# Fitting a nanobody to ribonuclease VapC

How can a binder cover greasy side chains while satisfying the charges around them? That is the problem at this site on bacterial ribonuclease VapC, where helices and loops bring hydrophobic, acidic and basic residues close together.

Target sequence: MLIDTDVLIWHLRGNARAEGVIERGATKAISVVTYMEIAQGLRNKEEARRWQSLLANFDISVLQIEERVSSKAMFWMDEFALSHGLEIPDALIAATAETHGLVLLTGNSSDYRFLPGLTIKPFKP

Starting nanobody (VHH): QVQLVESGGGLVQAGGSLRLSCAASGSLSRYSPMGWYRQAPGKQRELVAAIAYDGRATYADSVKGRFTLSRDNAKNTVYLQMNSLKPEDTAVYYCNVEFISPYWGQGTQVTVSS

Backbone model:
């Protein structure tokens, strides 16, 4: 499964539902966009340590933006930016999930549900 | 370390107004809402208002219609306009920013005399 940024933030806050869903997941990945979004929000060494521990403890892999990913994201921006307000981070995260055949775990299903070919697992904190 | 600089507290008569300001150090992510909490003597700290990066604000029921929270993302600053103040609004007001852990300002005293 590809884990969206908001679910990881809930886990880092100690949310029990996020902990359970991530712990029980079989194969766990994030987009490099998610990695950078969390890194940008870190404010001290304790938060940075907790972030690195989460990645290590659950063997979360970081998926890069390869040509297939950026091409899919670009196509979706052309189709959905004007009609649905699709934002660049969400387009890249969703394209990572779609091109790798991964289920996207997110609390923001409305940001993604209009994208064809994307499988969403909704998360509630 | 994140630093929060609060200003604008003070003493005001009931029915009066105050404007609180809070500036956060550094840039904040789109996942870092800012807000205000308050704590009266002998009470637990309670949410007053919070504002998301996109400007969407939420308010405690006790302050709706009287308080307005706004955000200047270029300055990482939030402003709490407090109108029609009541003695029940007397408290220490704490600025807050949250991403993974909450960060608190030092607090500023607001006292509403009857």
């Amino acid at each position: 499964m590809l884990i969206d940024t908001d679910v990881l933030i809930w886990h880092l806050r100690g949310n029990a539902r996020a902990e359970g869903v991530i712990e029980r997941g079989a194969t766990k990945a994030i987009s490099v966009v998610t990695y950078m979004e969390i890194a940008q929000g870190l404010r001290n060494k304790e938060e940075a340590r907790r972030w690195q521990s989460l990645l290590a403890n659950f063997d979360i892999s970081v998926l890069q933006i390869e040509e297939r990913v950026s091409s899919k994201a670009m196509f979706w921006m052309d189709e959905f930016a004007l009609s649905h307000g699709l934002e660049i981070p969400d387009a890249l995260i969703a394209a990572t999930a779609e091109t790798h055949g991964l289920v996207l775990l997110t609390g923001n299903s409305s940001d993604y549900r209009f994208l064809p070919g994307l499988t969403i697992k909704p998360f509630k904190p | 370390q994140v630093q929060l600089v609060e200003s604008g507290g003070g003493l005001v008569q009931a029915g009066g107004s105050l404007r609180l300001s809070c500036a956060a150090s550094g840039s904040l992510s789109r996942y870092s809402p800012m807000g205000w909490y308050r704590q009266a003597p002998g009470k637990q700290r309670e949410l007053v208002a919070a504002i998301a990066y996109d400007g969407r604000a939420t308010y405690a029921d006790s302050v709706k219609g009287r308080f307005t929270l706004s955000r200047d993302n270029a300055k990482n600053t939030v402003y709490l306009q407090m109108n029609s103040l009541k003695p029940e609004d007397t408290a220490v007001y704490y600025c807050n920013v949250e991403f993974i852990s909450p960060y608190w300002g030092q607090g500023t005293q607001v006292t509403v005399s009857s």

All the complexes are computer models, so every structure and binding outcome here is a prediction rather than a measurement. Numbering runs sequentially along each chain, without an antibody numbering scheme.

At the start, the binder's CDR1 loop offers R30 to the target's acidic E37, E87 and D90, and Y31 to its T5, I9 and E37. From CDR3, F99 rests on the target's I9, I38 and G41, and I100 on its L12 and E47. Each trial makes substitutions in the binder and is compared with the best design so far.

## S27L + R30K + Y103N

What happens with leucine and lysine in CDR1 and a smaller residue in CDR3?

The modelled interaction gets stronger. L27 trades a backbone hydrogen bond to the target's R43 for packing against its Q40. K30 keeps only the E87 salt bridge, and N103 gives up tyrosine's contacts with the target's R43 and N44, now just grazing R43. Meanwhile, the binder's Y31 gains a backbone hydrogen bond to R13 and its I100 reaches L42. Better packing may outweigh the lost polar contacts, though no single substitution can be credited. All three carry forward.

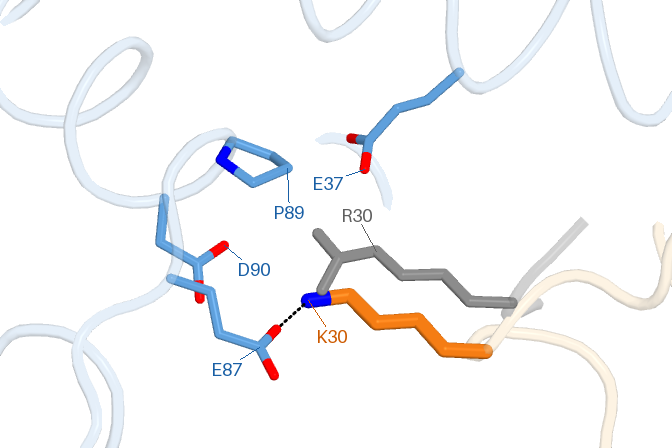
R30K is shown near E37, E87 and D90, with the old side chain gray, the new one orange and target residues blue. The close-ups each come from a single predicted structure, whose polar contacts are dashed; the text follows the consensus of the predictions, so the two can differ.

## K30N + F99R

What if CDR1 loses a positive charge and CDR3 gains one?

The modelled interaction becomes far weaker, with no reliable pose. Asparagine cannot replace K30's salt bridge to the target's E87. Arginine puts a charge where F99 lay against the target's I9, I38, G41 and L42, probably a poor match for that nonpolar patch. Neither substitution stays.

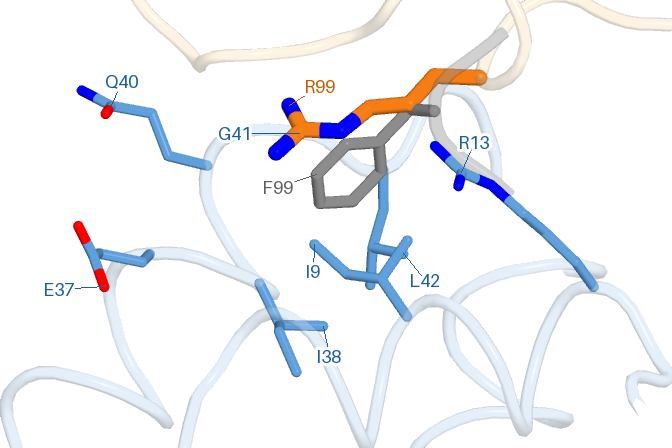
F99R is laid onto the earlier design's pose near target I9, R13, I38 and L42.

## S32W + N103D

How do a tryptophan in CDR1 and an aspartate in CDR3 fare?

Predicted binding falls sharply, and the pair is dropped. S32 and N103 only brushed the target's R13 and R43, respectively, so lost contacts do not explain why the complex becomes uncertain. Tryptophan's bulk might disturb the loop.

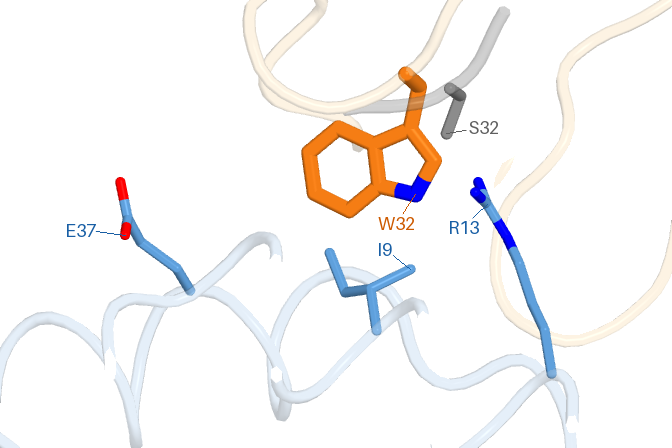
S32W appears with target I9, R13 and E37.

## L27Y + S32I

Does CDR1 accommodate larger side chains at these two positions?

The modelled interaction is much weaker, so both are discarded. Tyrosine replaces the leucine lying against the target's Q40, while isoleucine adds a branched side chain near its R13. Either could alter how the loop sits, but there is no trustworthy pose to inspect.

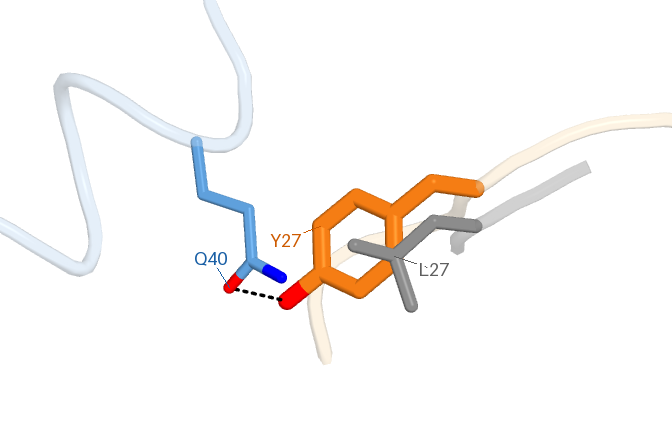
L27Y is drawn beside target Q40.

## L27S + I100Y

What comes of restoring serine 27 while placing a ring in CDR3?

The result is a far weaker modelled interaction, with no dependable placement. Serine lacks the hydrocarbon that L27 laid against the target's Q40. Tyrosine may fit poorly where the compact I100 met the target's L12, L42 and E47. Both earlier residues remain.

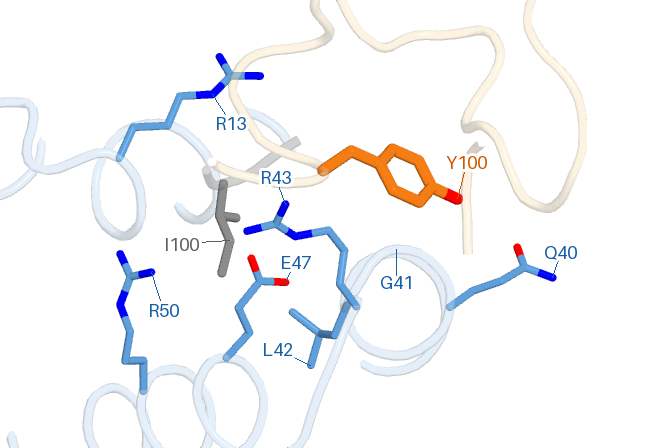
I100Y is overlaid on the earlier design's pose near target L42, R43 and E47.

## K30Y + I100F

Can aromatic residues stand in for lysine and isoleucine?

Predicted binding weakens greatly, and neither is kept. Y30 has no charge to pair with the target's E87. F100 preserves hydrophobicity but changes the shape offered to the target's L12 and L42. Without a credible pose, either explanation is tentative.

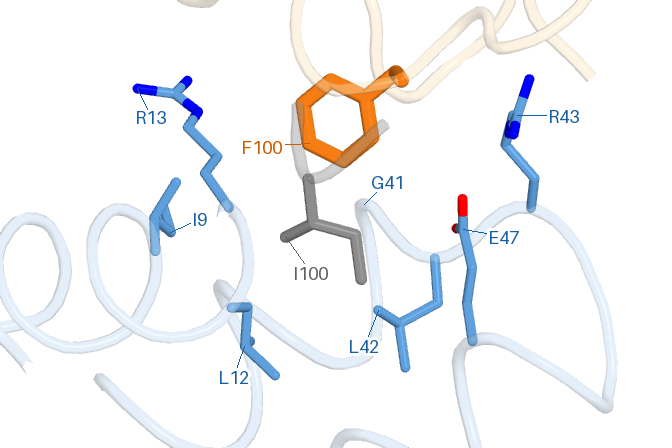
I100F is placed on the earlier design's pose among target L12, L42 and E47.

## Y31F + S32D + Y53R

What follows from removing a hydroxyl and adding an acid in CDR1, with an arginine in CDR2?

The modelled interaction gets far weaker, and the binder has no well-defined position. Y31 packed against the target's T5, D6, I9 and E37 and hydrogen-bonded to E37, which phenylalanine's side chain cannot do. S32 and Y53 had little or no contact to lose. The cause remains unresolved, and this set is not adopted.

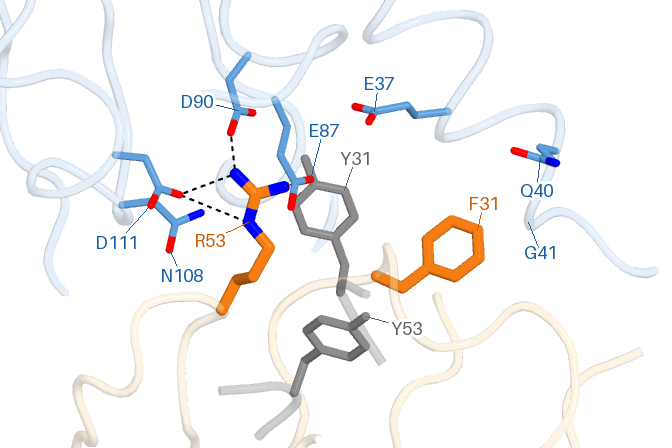
Y31F and Y53R are shown with target E37, D90, N108 and D111.

## Y31W + N103G

How does a larger CDR1 ring combine with glycine in CDR3?

Together they greatly weaken the modelled interaction, leaving the pose uncertain. Tryptophan may not fit the space Y31 fills beside the target's T5, D6 and I9, and it lacks the hydroxyl available to E37. Glycine sacrifices little contact but could loosen the loop. Both are set aside.

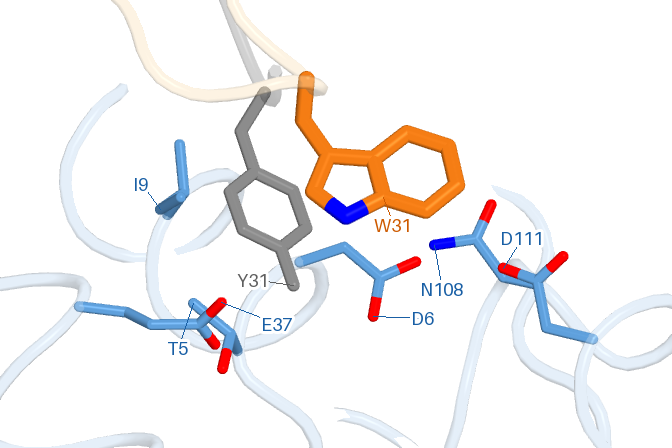
Y31W is superimposed on the earlier design's pose near target T5, D6, I9 and E37.

## I100H + S101E

What does a more polar CDR3 do?

Binding is predicted to be much weaker, and the pair is rejected. Histidine puts a polar ring where I100 met the target's L12 and L42. S101 hydrogen-bonded to the target's R50, which might attract glutamate, but the nearby E47 could repel it. No convincing pose emerges.

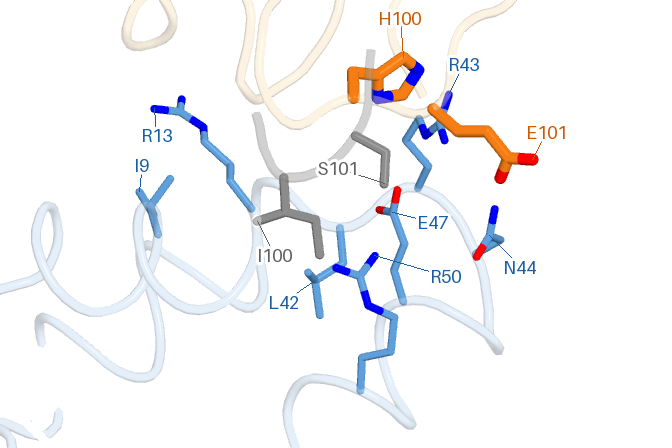
I100H and S101E are laid onto the earlier design's pose near target L42, E47 and R50.

## Y31W + S32G + P102Y

What if tryptophan 31 has a glycine neighbour and CDR3 exchanges proline for tyrosine?

Again the modelled interaction is far weaker, with the placement unresolved. Besides changing the ring against the target's I9 and E37, this removes a proline whose backbone hydrogen-bonded to R43. G32 and Y102 may leave both loops less ordered. None carries forward.

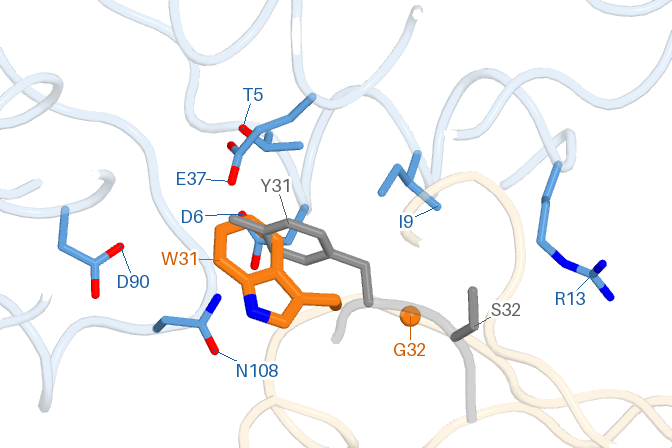
Y31W and S32G appear near target T5, I9, R13 and E37.

## Y31W + E98D

How does tryptophan 31 fare alongside a shorter acid in CDR3?

Predicted binding drops steeply, and both are abandoned. E98 made a backbone hydrogen bond to the target's R13. Aspartate retains that backbone and the charge, yet the pose is unreliable. The recurrence of Y31W casts suspicion on it, though it has not been tested alone.

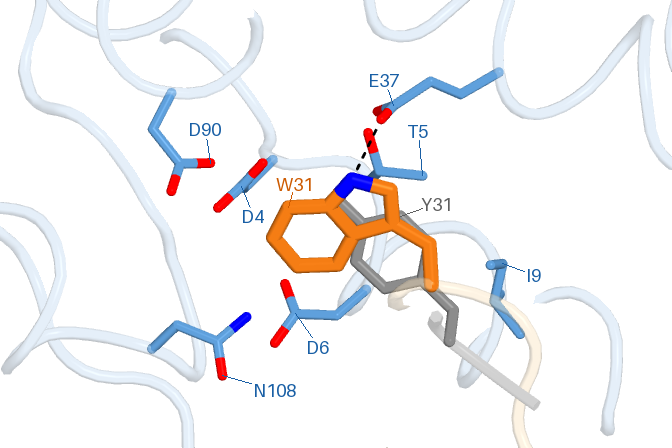
Y31W is drawn among target T5, D6, I9 and E37.

## P33Y + F99Y

What is the effect of a new tyrosine in each of CDR1 and CDR3?

The modelled interaction gets weaker. Y33 packs against the target's R13, which proline hardly reached. Y99 hydrogen-bonds to the backbone of the target's I38 but no longer packs against that residue, and the binder's I100 loses L42. The new contacts apparently fail to repay the lost hydrophobic fit, so P33 and F99 stay.

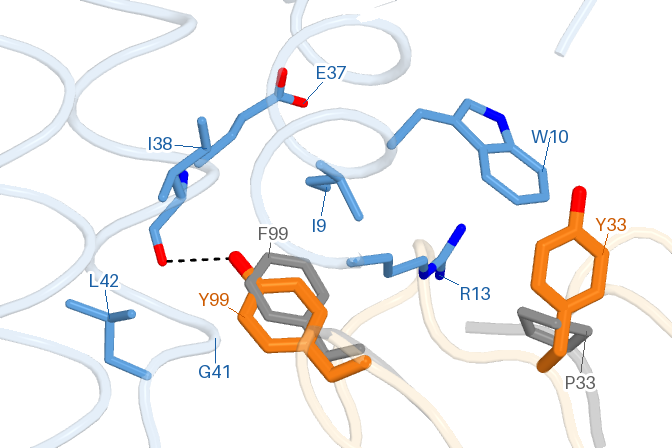
F99Y and P33Y are shown with target I9, R13, I38 and L42.

## L28Y + Y53R

What happens when CDR1 gains a tyrosine and CDR2 an arginine?

Here the modelled interaction strengthens. Neither old residue held a steady contact. Y28 now packs against the target's G41 and hydrogen-bonds to its backbone, while R53 forms a hydrogen bond to N108 and a salt bridge to D111. The binder's K30 shifts from E87 toward E37, its N103 hydrogen-bonds to R43, and its contacts with L42 through I100 and R50 through S101 lapse. Recruiting two idle positions plausibly explains the gain, and both substitutions join the best design so far.

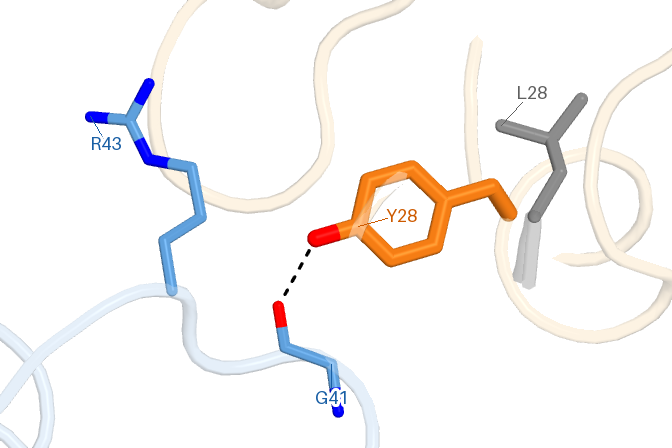
L28Y is pictured beside target G41 and R43.

## S32Y + F99D + N103V

How does the binder respond to a ring at 32, an acid at 99 and valine at 103?

Its modelled interaction becomes far weaker, without a credible pose. Aspartate replaces the ring covering the target's I9, I38 and G41, where burying a charge is likely costly. Valine cannot reproduce asparagine's side-chain hydrogen bonding to R43, and Y32 adds bulk near R13. All three are discarded.

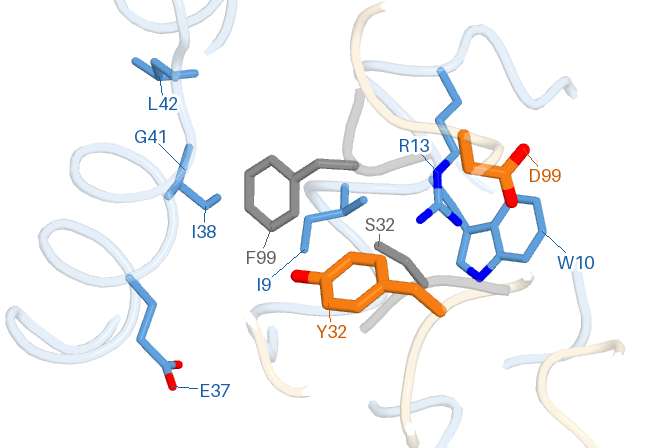
F99D and S32Y are overlaid on the earlier design's pose near target I9, R13 and I38.

## K30Y + Y31H

What do adjacent tyrosine and histidine residues do in CDR1?

A large loss of predicted binding follows, and the complex is poorly defined. Y30 cannot maintain lysine's salt bridges, now with the target's E37 and D90. Histidine also offers less hydrophobic surface to T5 and I9 than Y31 did. Neither is retained.

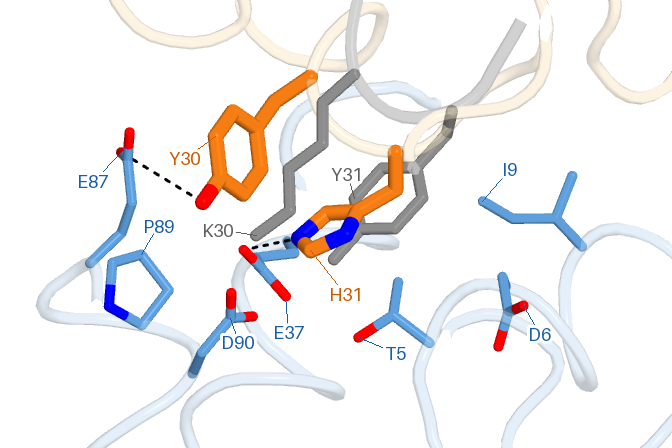
Y31H and K30Y are shown with target T5, I9, E37 and D90.

## Y28S + P33I + P102E

What if both of these prolines are replaced while position 28 shrinks?

The modelled interaction weakens severely, and the set is dropped. Serine is probably too short to match Y28's contacts with the target's G41. Losing the prolines near the target's R13 and R43 may also relax the loops, though no reliable pose is available to confirm this.

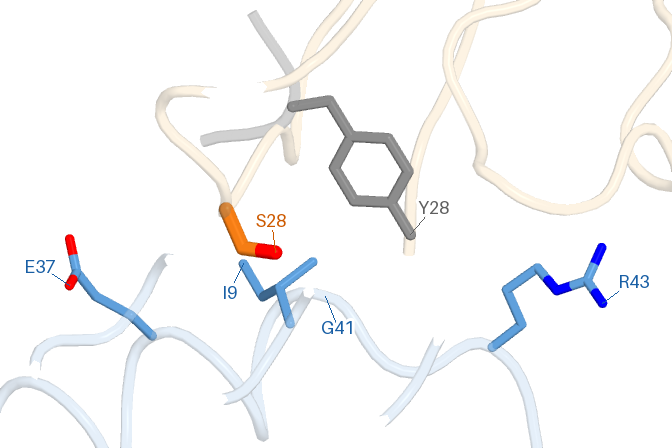
Y28S is laid onto the earlier design's pose near target G41 and R43.

## L27F + S101P

How do phenylalanine in CDR1 and another proline in CDR3 fare?

Predicted binding is far weaker, with no settled placement. Proline has neither a hydroxyl nor a backbone NH, so it cannot keep S101's hydrogen bond to the target's E47. Phenylalanine may also fit less well than L27 against E37 and Q40. Neither goes forward.

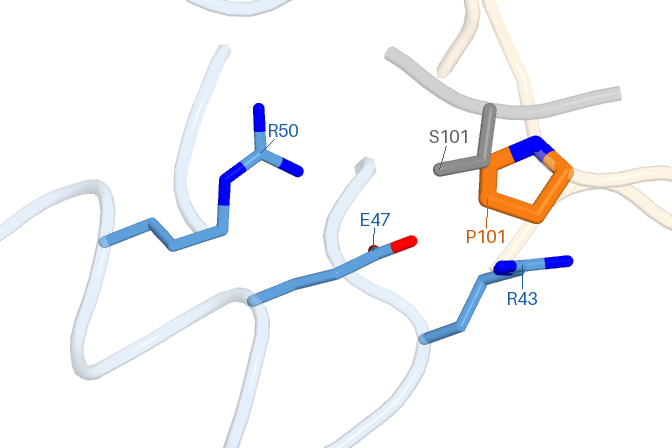
S101P is placed on the earlier design's pose near target R43, E47 and R50.

## Y31F + S32D

What does this pair do in a binder that already carries Y28 and R53?

The modelled interaction gets stronger, and both substitutions are kept. The pose shifts, leaving F31 without steady contact. The binder's Y28 moves from the target's G41 onto T5, I9 and E37, much of the surface Y31 had covered. D32 makes a backbone hydrogen bond to the target's R13, and the binder's L27 and Q1 gain contacts with M36 and Q40, respectively.

This design differs from the much weaker Y31F + S32D + Y53R variant only by L28Y. The likely lesson is that Y31 becomes dispensable once another ring can take its place.

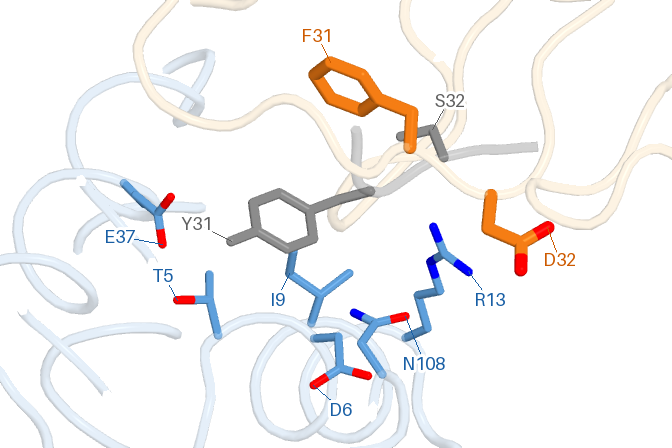
Y31F and S32D appear with target T5, I9, R13 and E37.

## L27K + S29K + E98Q

What comes of adding two lysines and neutralizing an acid?

The modelled interaction is much weaker, and no dependable pose results. K27 brings charge to where leucine packed against the target's M36 and E37. Q98 loses a charge that may have complemented the target's R13, while S29 had only skimmed E87. None is kept.

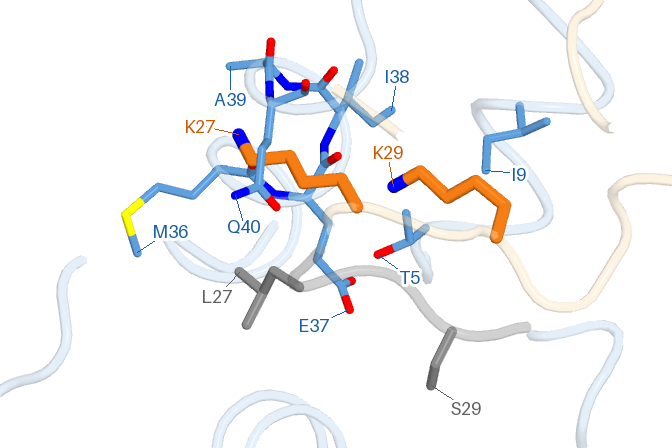
L27K and S29K are superimposed on the earlier design's pose near target M36, E37 and Q40.

## What this target wants from a binder

The best design overall carries S27L + L28Y + R30K + Y31F + S32D + Y53R + Y103N. Its modelled interaction is far stronger than the starting design's, and its interface is predicted with confidence.

Final sequence: QVQLVESGGGLVQAGGSLRLSCAASGLYSKFDPMGWYRQAPGKQRELVAAIARDGRATYADSVKGRFTLSRDNAKNTVYLQMNSLKPEDTAVYYCNVEFISPNWGQGTQVTVSS

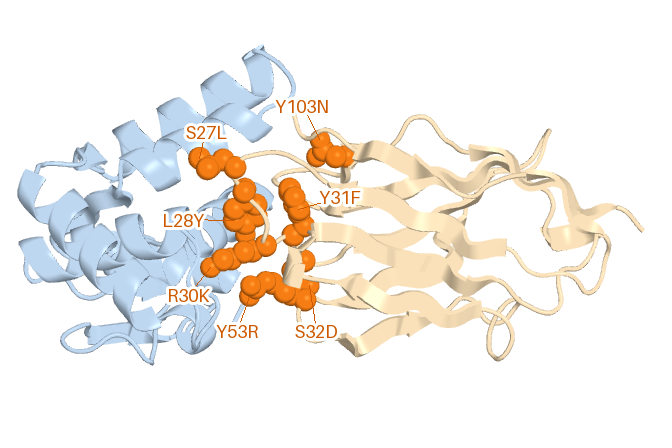
The whole final complex shows the target in pale blue, the binder in pale orange and side chains that differ from the start as orange spheres.

The predictions favor a hydrophobic centre: binder F99 on the target's I9, I38 and G41, a branched I100 on L12, L27 on M36, and a tyrosine over T5, I9 and E37, finally supplied by Y28. Beside it, they favor positive charges, with K30 pairing with the target's D90 and D111, and R53 reaching D111 and N108.

Hydrogen bonds complete the modelled interface. The binder's D32, E98 and F99 hold the target's R13 through backbone hydrogen bonds. A small polar S101 serves R43 and E47, with P102 also engaging R43.

The predictions disfavor charged or more polar residues at 99, rings at 100, tryptophan at 31, loss of the charge at 30, and replacement of P33 or P102. These substitutions were all tested in combinations, so each warning is an inference, and its force may change with the neighbouring residues.